# Antibody designs against an Sm domain-containing protein from the TACK group

Target sequence: MPSEPLKLLFRSVNKTIIVKLKDGSEYMGRLIKCDPTMNLTMTDTQELNNNGDIKTKFGKVLIRGNNILYIKTDL

Starting antibody Fv, numbered sequentially along each chain (H: marks heavy, L: light, and unprefixed residues are the target's): VH: EVQLVESGGGLVQPGRSLRLSCAASGFTFSLHDMHWVRQVPGKGLEWVSGISKLGSSIGYVKSVKGRFTISRDNAKNSLYLQMNSLRAEDTALYYCVKEEYDSSEGLTTFSWGQGTLVTVSS VL: DIQMTQSPSTLSASVGDRVTITCRASQSIYDFLAWYQQKPGKAPKFLIYKADTLERGTPSRFSGSGDGTEFSLTISSLQPDDFATYYCLEYLLSPLTFGQGTKVEIK

Structure prediction before any mutation:
């Protein structure tokens, strides 16, 4: 049985999430796929600036789990 | 006490439109994902649509996609379903459903309104 | 989409009987499964969430079990108030999916 936080992440598939990376960058997009090590595939992905406004638009993005500081799923 | 009160149902001809509303009270509306679930009288339950807390994620069952639009107004504590191009198979009792996740217990629960009846008939 | 298969469709039982209803998911839903009771003319009433956790106010004669793809709802000693239709719901992914329901008839 996966951990409760990991189960929460699995429930976020097909939903919009915000991912904060350890380098301070922040990305908003729709979660397509994740694995138990928190590698994420996202689509419609946008980098956010410090004000929460769109800085850069991407399409499909792979985010490696080891770069993630936190994930916000309450959108 | 949590209350969800649906309105806007009625009898309409095929091809016409209706707008359903759900007035919410007794909880902080903006902290909860919301859903519409329907039930044909004497039949089972079918999830119709869902919308996340701030509207960032929206989903529809395949049979209504392109015809129905879910929305919410967090300032008015209200959930809506705009139903266009109605068909006979859309005839059902439509429930407003509140989702709650308690992260301290890892628990998800749902609260239901009383439903509003939509009848699509010539 | 996840498919939920619920059985039986109808179940006839006497007061005091042990009754078991099953749901099978087309893929693992972990423990993201709920059980509902519905009586004619009423909204569905939440009984069990997280596969085995009783909602406050659910009588202790109700129990849930399972994880992954196989789940069951058991009523240990059927009471007259338990005449109703029971549904399972997966809530792991959108679209949320209900089982077809089990009508429990009391003789």
């Amino acid at each position: 049985m996966p951990s409760e936080p990991l189960k929460l992440l699995f429930r976020s598939v097909n939903k919009t999430i915000i991912v904060k990376l350890k380098d301070g960058s922040e990305y908003m997009g729709r979660l397509i796929k994740c694995d138990p090590t928190m590698n994420l595939t996202m689509t419609d992905t946008q980098e956010l600036n410090n004000n929460g406004d769109i800085k850069t638009k991407f399409g499909k993005v792979l985010i490696r789990g080891n770069n993630i500081l936190y994930i916000k799923t309450d959108l | 006490e949590v209350q969800l009160v649906e309105s806007g149902g009625g009898l309409v001809q095929p091809g016409r439109s209706l707008r359903l509303s759900c007035a919410a009270s007794g909880f902080t509306f903006s902290l909860h994902d919301m859903h519409w679930v329907r039930q044909v009288p004497g039949k089972g339950l079918e999830w119709v649509s869902g919308i996340s807390k701030l509207g960032s994620s929206i989903g529809y069952v395949k049979s209504v996609k392109g015809r129905f639009t879910i929305s919410r107004d967090n300032a008015k504590n209200s959930l809506y379903l705009q139903m266009n191009s109605l068909r006979a198979e859309d005839t059902a009792l439509y429930y407003c459903v509140k989702e709650e996740y308690d992260s301290s217990e890892g628990l998800t629960t749902f609260s239901w309104g009383q439903g509003t009846l939509v009848t699509v008939s010539s | 989409d996840i498919q939920m298969t619920q059985s039986p469709s109808t179940l006839s039982a006497s007061v005091g009987d042990r009754v078991t209803i099953t749901c099978r998911a087309s893929q693992s839903i972990y423990d993201f499964l709920a059980w509902y009771q519905q009586k004619p003319g009423k909204a569905p009433k939440f009984l069990i969430y997280k596969a085995d956790t009783l909602e406050r106010g659910t009588p202790s004669r109700f129990s849930g079990s399972g994880d992954g793809t196989e789940f069951s709802l058991t009523i240990s000693s059927l009471q007259p108030d338990d005449f109703a239709t029971y549904y399972c719901l997966e809530y792991l992914l959108s679209p949320l999916t209900f089982g077809q329901g089990t009508k429990v008839e009391i003789k």

All structures and binding outcomes here are computed predictions, not measurements.

## H:S52T/H:S56Y

Q: How should H:S52T/H:S56Y rank against the starting design in predicted binding?

A: Far above it, becoming the incumbent. In CDR-H2, H:T52 keeps serine's hydrogen bond to the L75 backbone and adds packing against K15. H:Y56 retains the backbone bond to T16 and the contact with L75, while gaining packing on strand residues T16 and M28 and a backbone-to-backbone bond with L75. The larger side chains probably fill spare room, though their contributions cannot be separated.

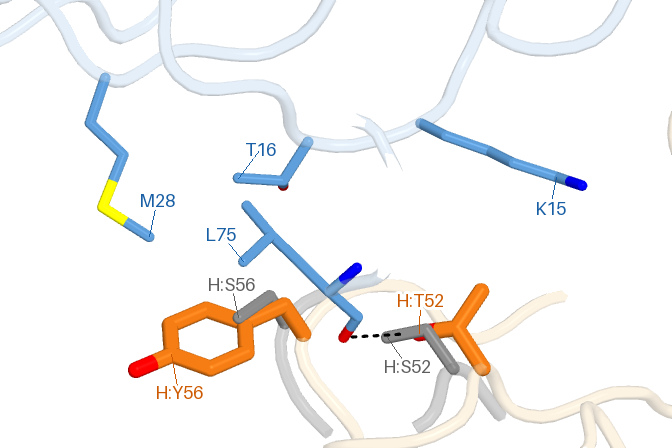
H:S52T/H:S56Y beside K15, T16, M28 and L75, with old side chains gray, new ones orange and target residues blue. Only one of the repeated predictions is pictured each time, with dashes for its possible hydrogen bonds; the discussion ignores those that don't recur across predictions.

## H:Y56N/L:Y91W

Q: Is the target predicted to be bound less tightly after H:Y56N/L:Y91W?

A: Yes, much less tightly, and no reliable pose emerges. Asparagine lacks the ring that covers T16, M28 and L75. Tryptophan adds bulk in CDR-L3, where the backbone of L:Y91 bonds to R11. Either could be responsible.

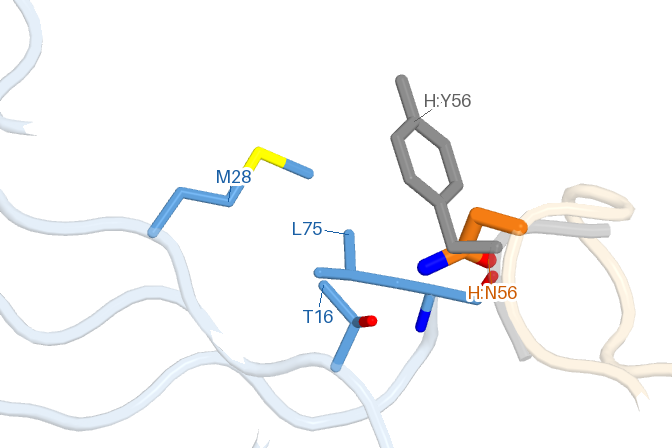
H:Y56N laid onto the earlier design's pose, with T16, M28 and L75.

## H:T52E/H:K53M/L:L93E

Q: H:T52E/H:K53M/L:L93E: keep or toss, going by predicted binding?

A: Toss; it worsens sharply, leaving the binding mode uncertain. Glutamates replace H:T52, which bonds to the L75 backbone, and L:L93, which rests against V13. Methionine removes a positive charge beside D74. All three plausibly suit their neighbors less well.

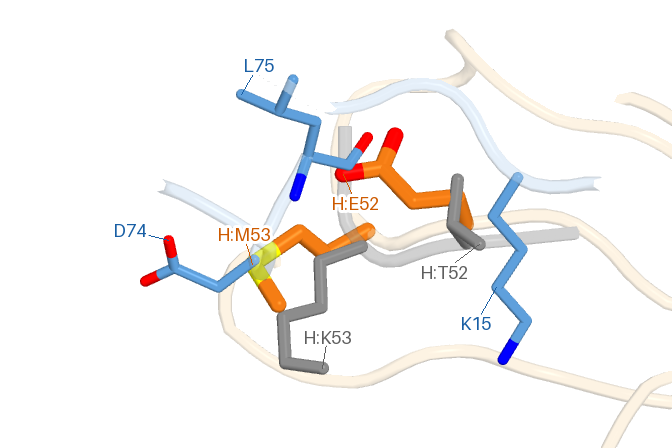
H:T52E/H:K53M overlaid on the earlier design's pose, near K15, D74 and L75.

## H:S57E/L:D31S/L:Y91S

Q: Does H:S57E/L:D31S/L:Y91S show enhanced predicted affinity over the incumbent?

A: No, greatly diminished, without a dependable pose. The incumbent's small H:S57 sits against K15 and bonds to the T16 backbone, where glutamate may not fit. The mutant also gives up the aromatic ring at L:91 and the acid in CDR-L1 that pairs with K7.

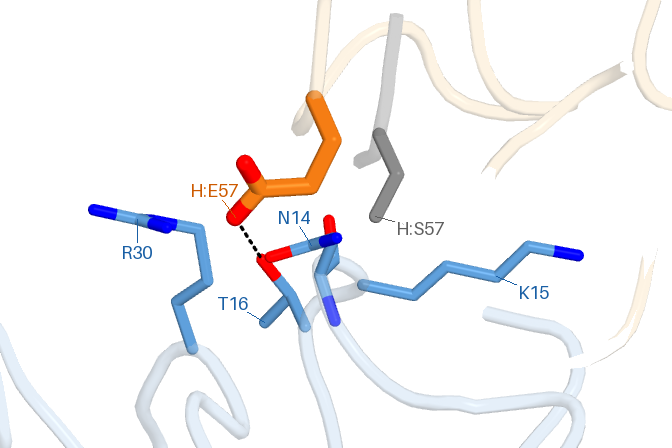
H:S57E with N14, K15, T16 and R30.

## L:Y91F

Q: Where does L:Y91F rank against the incumbent in modelled binding?

A: Above it, so it takes over. Removing the hydroxyl preserves the hydrogen bond to R11, which comes from the binder's backbone. The unchanged contact does not explain the gain.

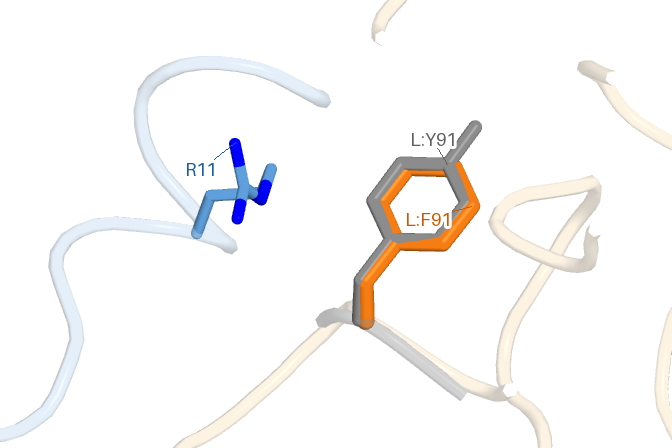
L:Y91F next to R11.

## H:Y56T/L:F32M/L:F91Y

Q: Is a looser hold on the target expected after H:Y56T/L:F32M/L:F91Y?

A: Yes, far looser. L:M32 lies against helix residues K7 and R11 as phenylalanine does, and L:Y91 keeps the backbone bond to R11. H:T56, however, reaches only L75, losing the packing on T16 and M28. That makes the missing ring at H:56 the likeliest cause.

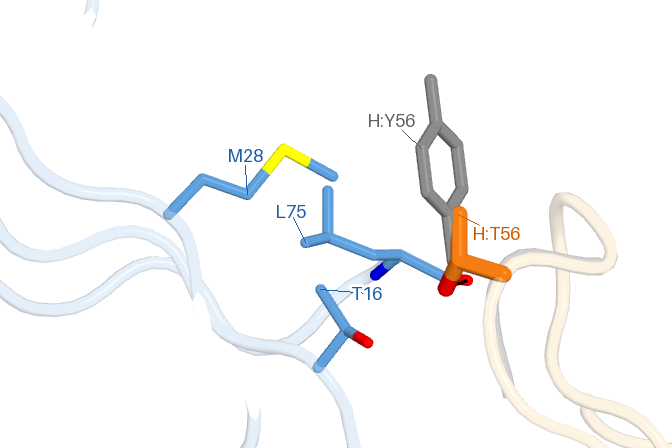
H:Y56T with T16, M28 and L75.

## L:Y30I/L:K50Y/L:L92V

Q: Do the binding predictions say to keep or toss L:Y30I/L:K50Y/L:L92V?

A: Toss; binding falls steeply. L:I30 still meets P2 and F10, but in CDR-L2, L:Y50 trades the salt bridge with E4 for packing on K7. The shorter L:V92 only grazes F10 and R11. These losses along the helix seem to outweigh a new hydrogen bond from H:S57 to T16.

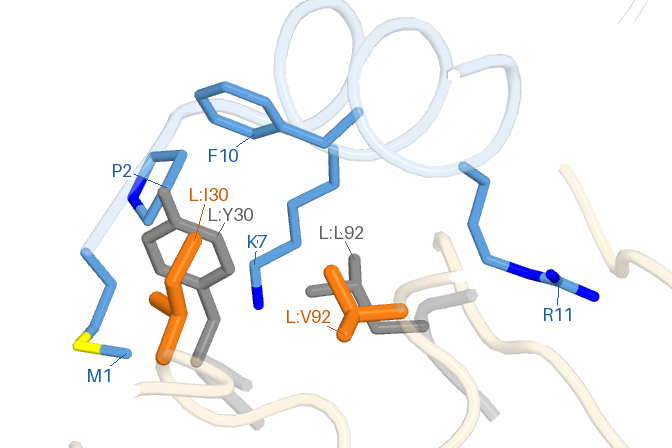
L:Y30I/L:L92V near M1, P2, K7, F10 and R11.

## H:E105I/L:F32M

Q: Is computed affinity enhanced in H:E105I/L:F32M?

A: No, diminished. Neither side chain at H:105 in CDR-H3 touches the target consistently. Here L:M32 holds K7 but loses R11, and H:K53 loses a salt bridge with D74, while L:L93 gains a backbone bond to R11. The effect may be partly indirect, and neither replacement can be singled out.

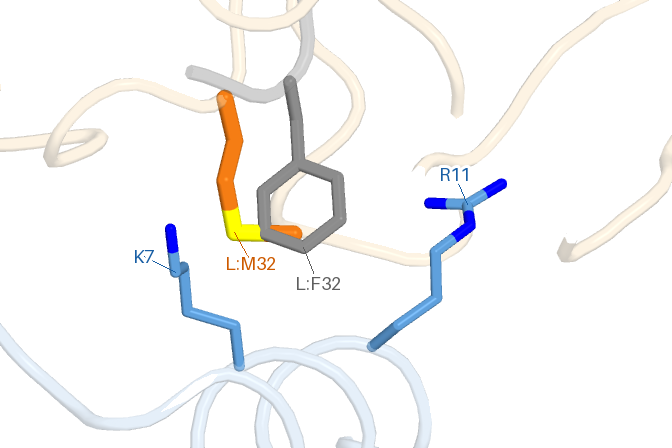
L:F32M beside K7 and R11.

## L:Y30G/L:F32Y/L:L93S

Q: How does L:Y30G/L:F32Y/L:L93S compare with the incumbent in predicted binding?

A: Far below it, with no trustworthy pose. Glycine removes the side chain covering P2 and F10, serine shortens the one against V13, and tyrosine adds a hydroxyl near K7 and R11. Lost hydrophobic packing is a plausible reason.

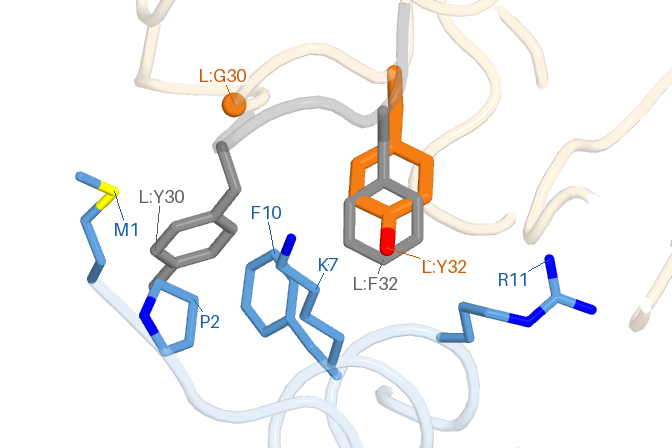
L:Y30G/L:F32Y with M1, P2, K7, F10 and R11.

## H:G106R

Q: Will the target be bound less tightly in the model after H:G106R?

A: No, about equally tightly, and the incumbent stays. Glycine in CDR-H3 hardly reaches E4; arginine packs against it but forms no salt bridge. H:Y101 gains contact with L8 while L:D31 loses M1, so the changes may cancel.

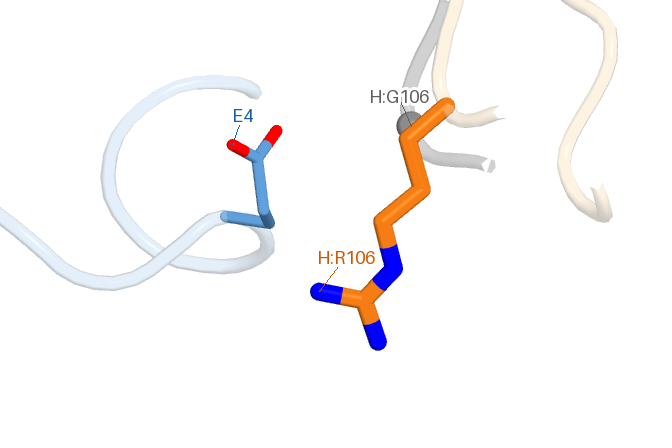
H:G106R alongside E4.

## L:D31E

Q: L:D31E: keep or toss, for predicted binding?

A: Toss; it is much worse. Glutamate preserves the salt bridge with K7 and avoids aspartate's close approach to the like-charged E4. Yet both this position and framework residue L:D67 lose their packing on M1, and a new bond from H:T108 to R11 does not compensate. The shorter acid apparently fits the target's N-terminus better.

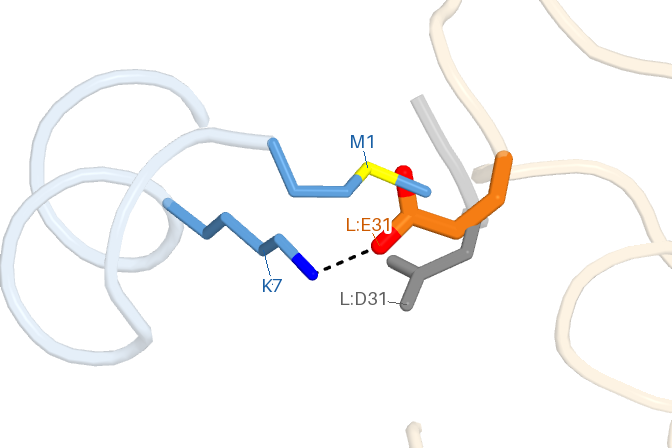
L:D31E with M1 and K7.

## L:L92P

Q: Does L:L92P improve on the incumbent's predicted affinity?

A: No, it falls far short and cannot be placed with confidence. Leucine lies against F10 and R11. Proline has less reach and constrains the backbone, which could also disturb the neighboring bond from L:F91 to R11.

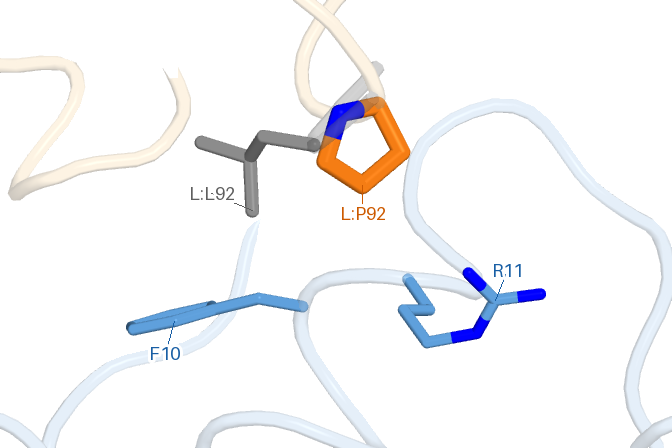
L:L92P by F10 and R11.

## H:T52S/H:S57Y/H:Y101A

Q: Where should H:T52S/H:S57Y/H:Y101A stand against the incumbent in computed binding?

A: Far below, with its pose unresolved. Serine removes a methyl group from the residue packing on K15, and tyrosine may crowd the spot where H:S57 bonds to T16. Alanine strips a CDR-H3 ring that only brushes E4 in the incumbent. Their effects cannot be separated.

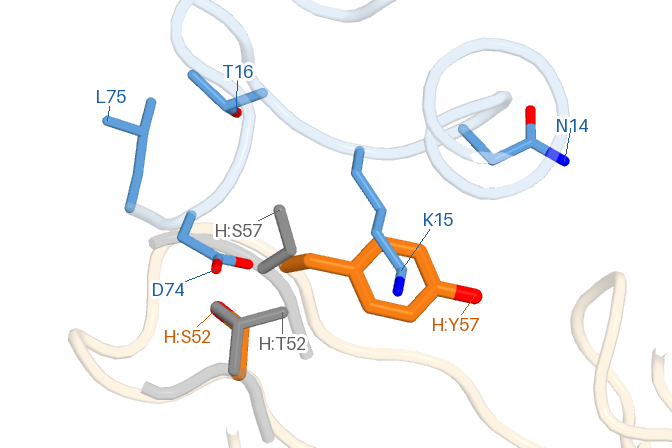
H:T52S/H:S57Y with N14, K15, T16, D74 and L75.

## H:Y56I/L:D31Q

Q: Is binding predicted to be less tight after H:Y56I/L:D31Q?

A: Yes, by a wide margin, and no convincing pose is found. Isoleucine is hydrophobic but lacks tyrosine's broad face for T16, M28 and L75. Neutral glutamine cannot form a salt bridge with K7. Either loss could matter.

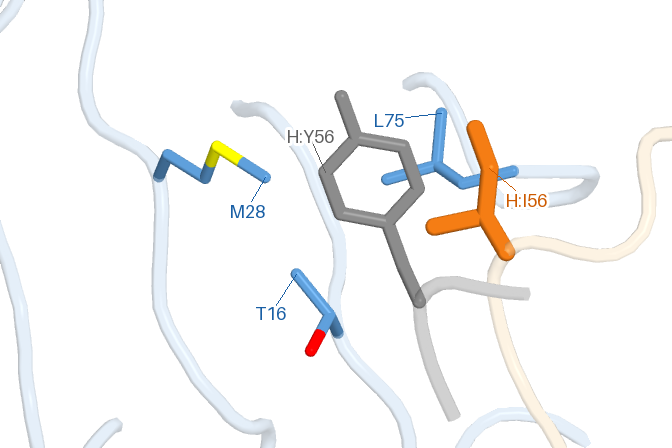
H:Y56I near T16, M28 and L75.

## L:Y30P/L:F32T

Q: On modelled binding, is L:Y30P/L:F32T one to keep or toss?

A: Toss; binding worsens greatly and the pose is uncertain. The two CDR-L1 rings together cover P2, K7, F10 and R11. Proline and threonine are probably too short to do so, and proline may also reshape the loop.

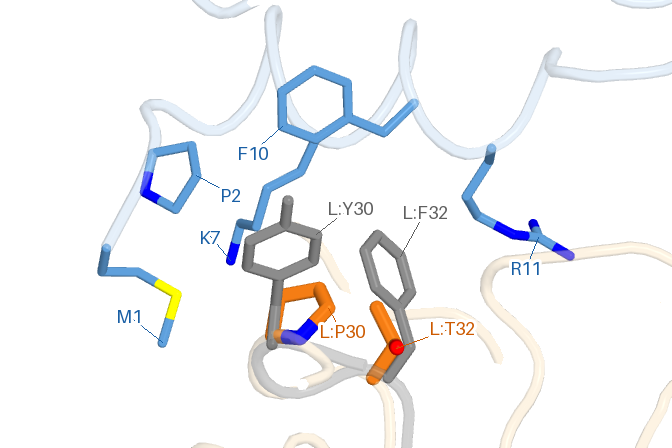
L:Y30P/L:F32T placed on the earlier design's pose, with M1, P2, K7, F10 and R11.

## L:F32M/L:F91Y/L:S94T

Q: Does L:F32M/L:F91Y/L:S94T show enhanced affinity over the incumbent in the prediction?

A: Yes, enhanced, and it becomes the incumbent. L:M32 packs on K7 and R11, L:Y91 keeps its backbone bond, and L:T94, like serine, makes no lasting target contact. Elsewhere, H:Y101 settles against L8 and R11, and L:K50 no longer sits close to the like-charged K7.

Those shifts may help, but no single replacement earns the credit. L:F32M/L:F91Y also appeared in the far poorer mutant carrying H:Y56T, which strengthens the suspicion that the tyrosine at H:56 matters.

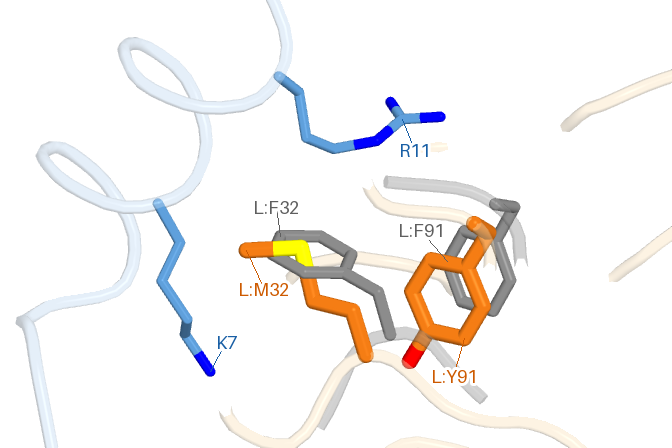
L:F32M/L:F91Y beside K7 and R11.

## H:G106L/L:Y30W/L:L92I

Q: How should H:G106L/L:Y30W/L:L92I rank against the incumbent in predicted binding?

A: Below it. H:L106 adds packing on E4, K7 and L8, and L:W30 extends beyond P2 and F10 to M1 and K7. But L:I92 scarcely reaches F10 and R11, H:Y101 loses L8 and R11, and H:D102 comes close to the like-charged E4. The added bulk seems not to repay these costs. Isoleucine, like valine, branches near the backbone, which may limit its reach at L:92.

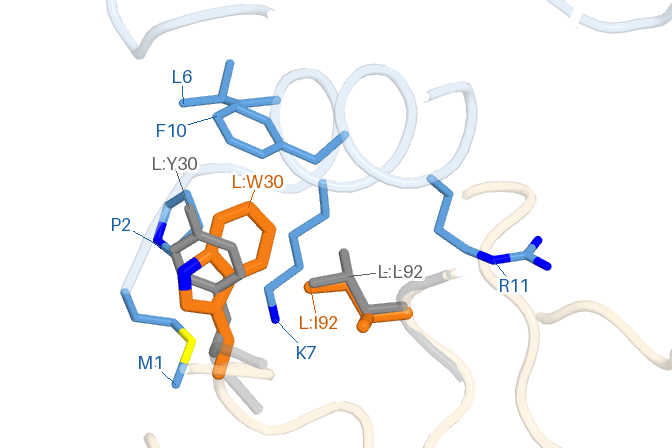
L:Y30W/L:L92I with M1, P2, L6, K7, F10 and R11.

## What this target wants from a binder

The best design carries H:S52T/H:S56Y/L:F32M/L:S94T, with L:91 back at tyrosine. Its interface is confidently modelled, and it is predicted to bind far better than the start.

Final sequence: VH: EVQLVESGGGLVQPGRSLRLSCAASGFTFSLHDMHWVRQVPGKGLEWVSGITKLGYSIGYVKSVKGRFTISRDNAKNSLYLQMNSLRAEDTALYYCVKEEYDSSEGLTTFSWGQGTLVTVSS VL: DIQMTQSPSTLSASVGDRVTITCRASQSIYDMLAWYQQKPGKAPKFLIYKADTLERGTPSRFSGSGDGTEFSLTISSLQPDDFATYYCLEYLLTPLTFGQGTKVEIK

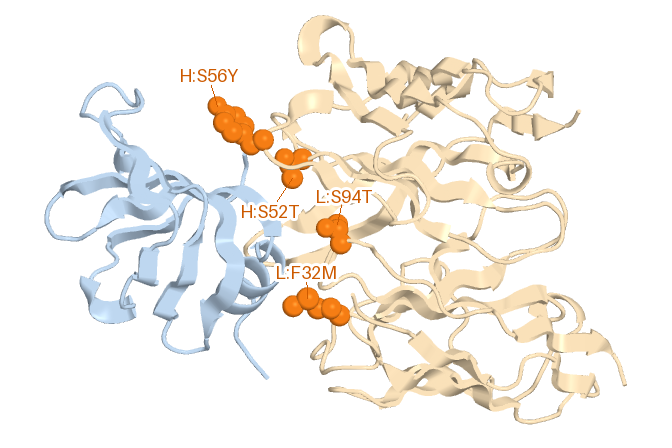
The whole final complex, target pale blue and binder pale orange, with side chains that differ from the start as orange spheres.

The predictions favor a grip on two patches. At the target's strands and C-terminus, they favor tyrosine at H:56 across T16, M28 and L75, with small hydroxyl-bearing side chains at H:52 and H:57. H:K53 and H:L54 cover D74 and L75, and H:D33 pairs with K15.

Along the N-terminal helix, they favor packing from L:Y30, L:L92, H:Y101 and methionine or phenylalanine at L:32. Salt bridges join L:D31 to K7, L:K50 to E4 and H:E99 to R11. L:91 bonds through its backbone and accepts tyrosine or phenylalanine.

The clearest things to avoid, each tested alone, are glutamate at L:31 and proline at L:92. Evidence from combined replacements also argues against losing the ring at H:56, enlarging H:57, shrinking L:30, or putting valine or isoleucine at L:92. Extra bulk at H:106 adds contact without any predicted gain.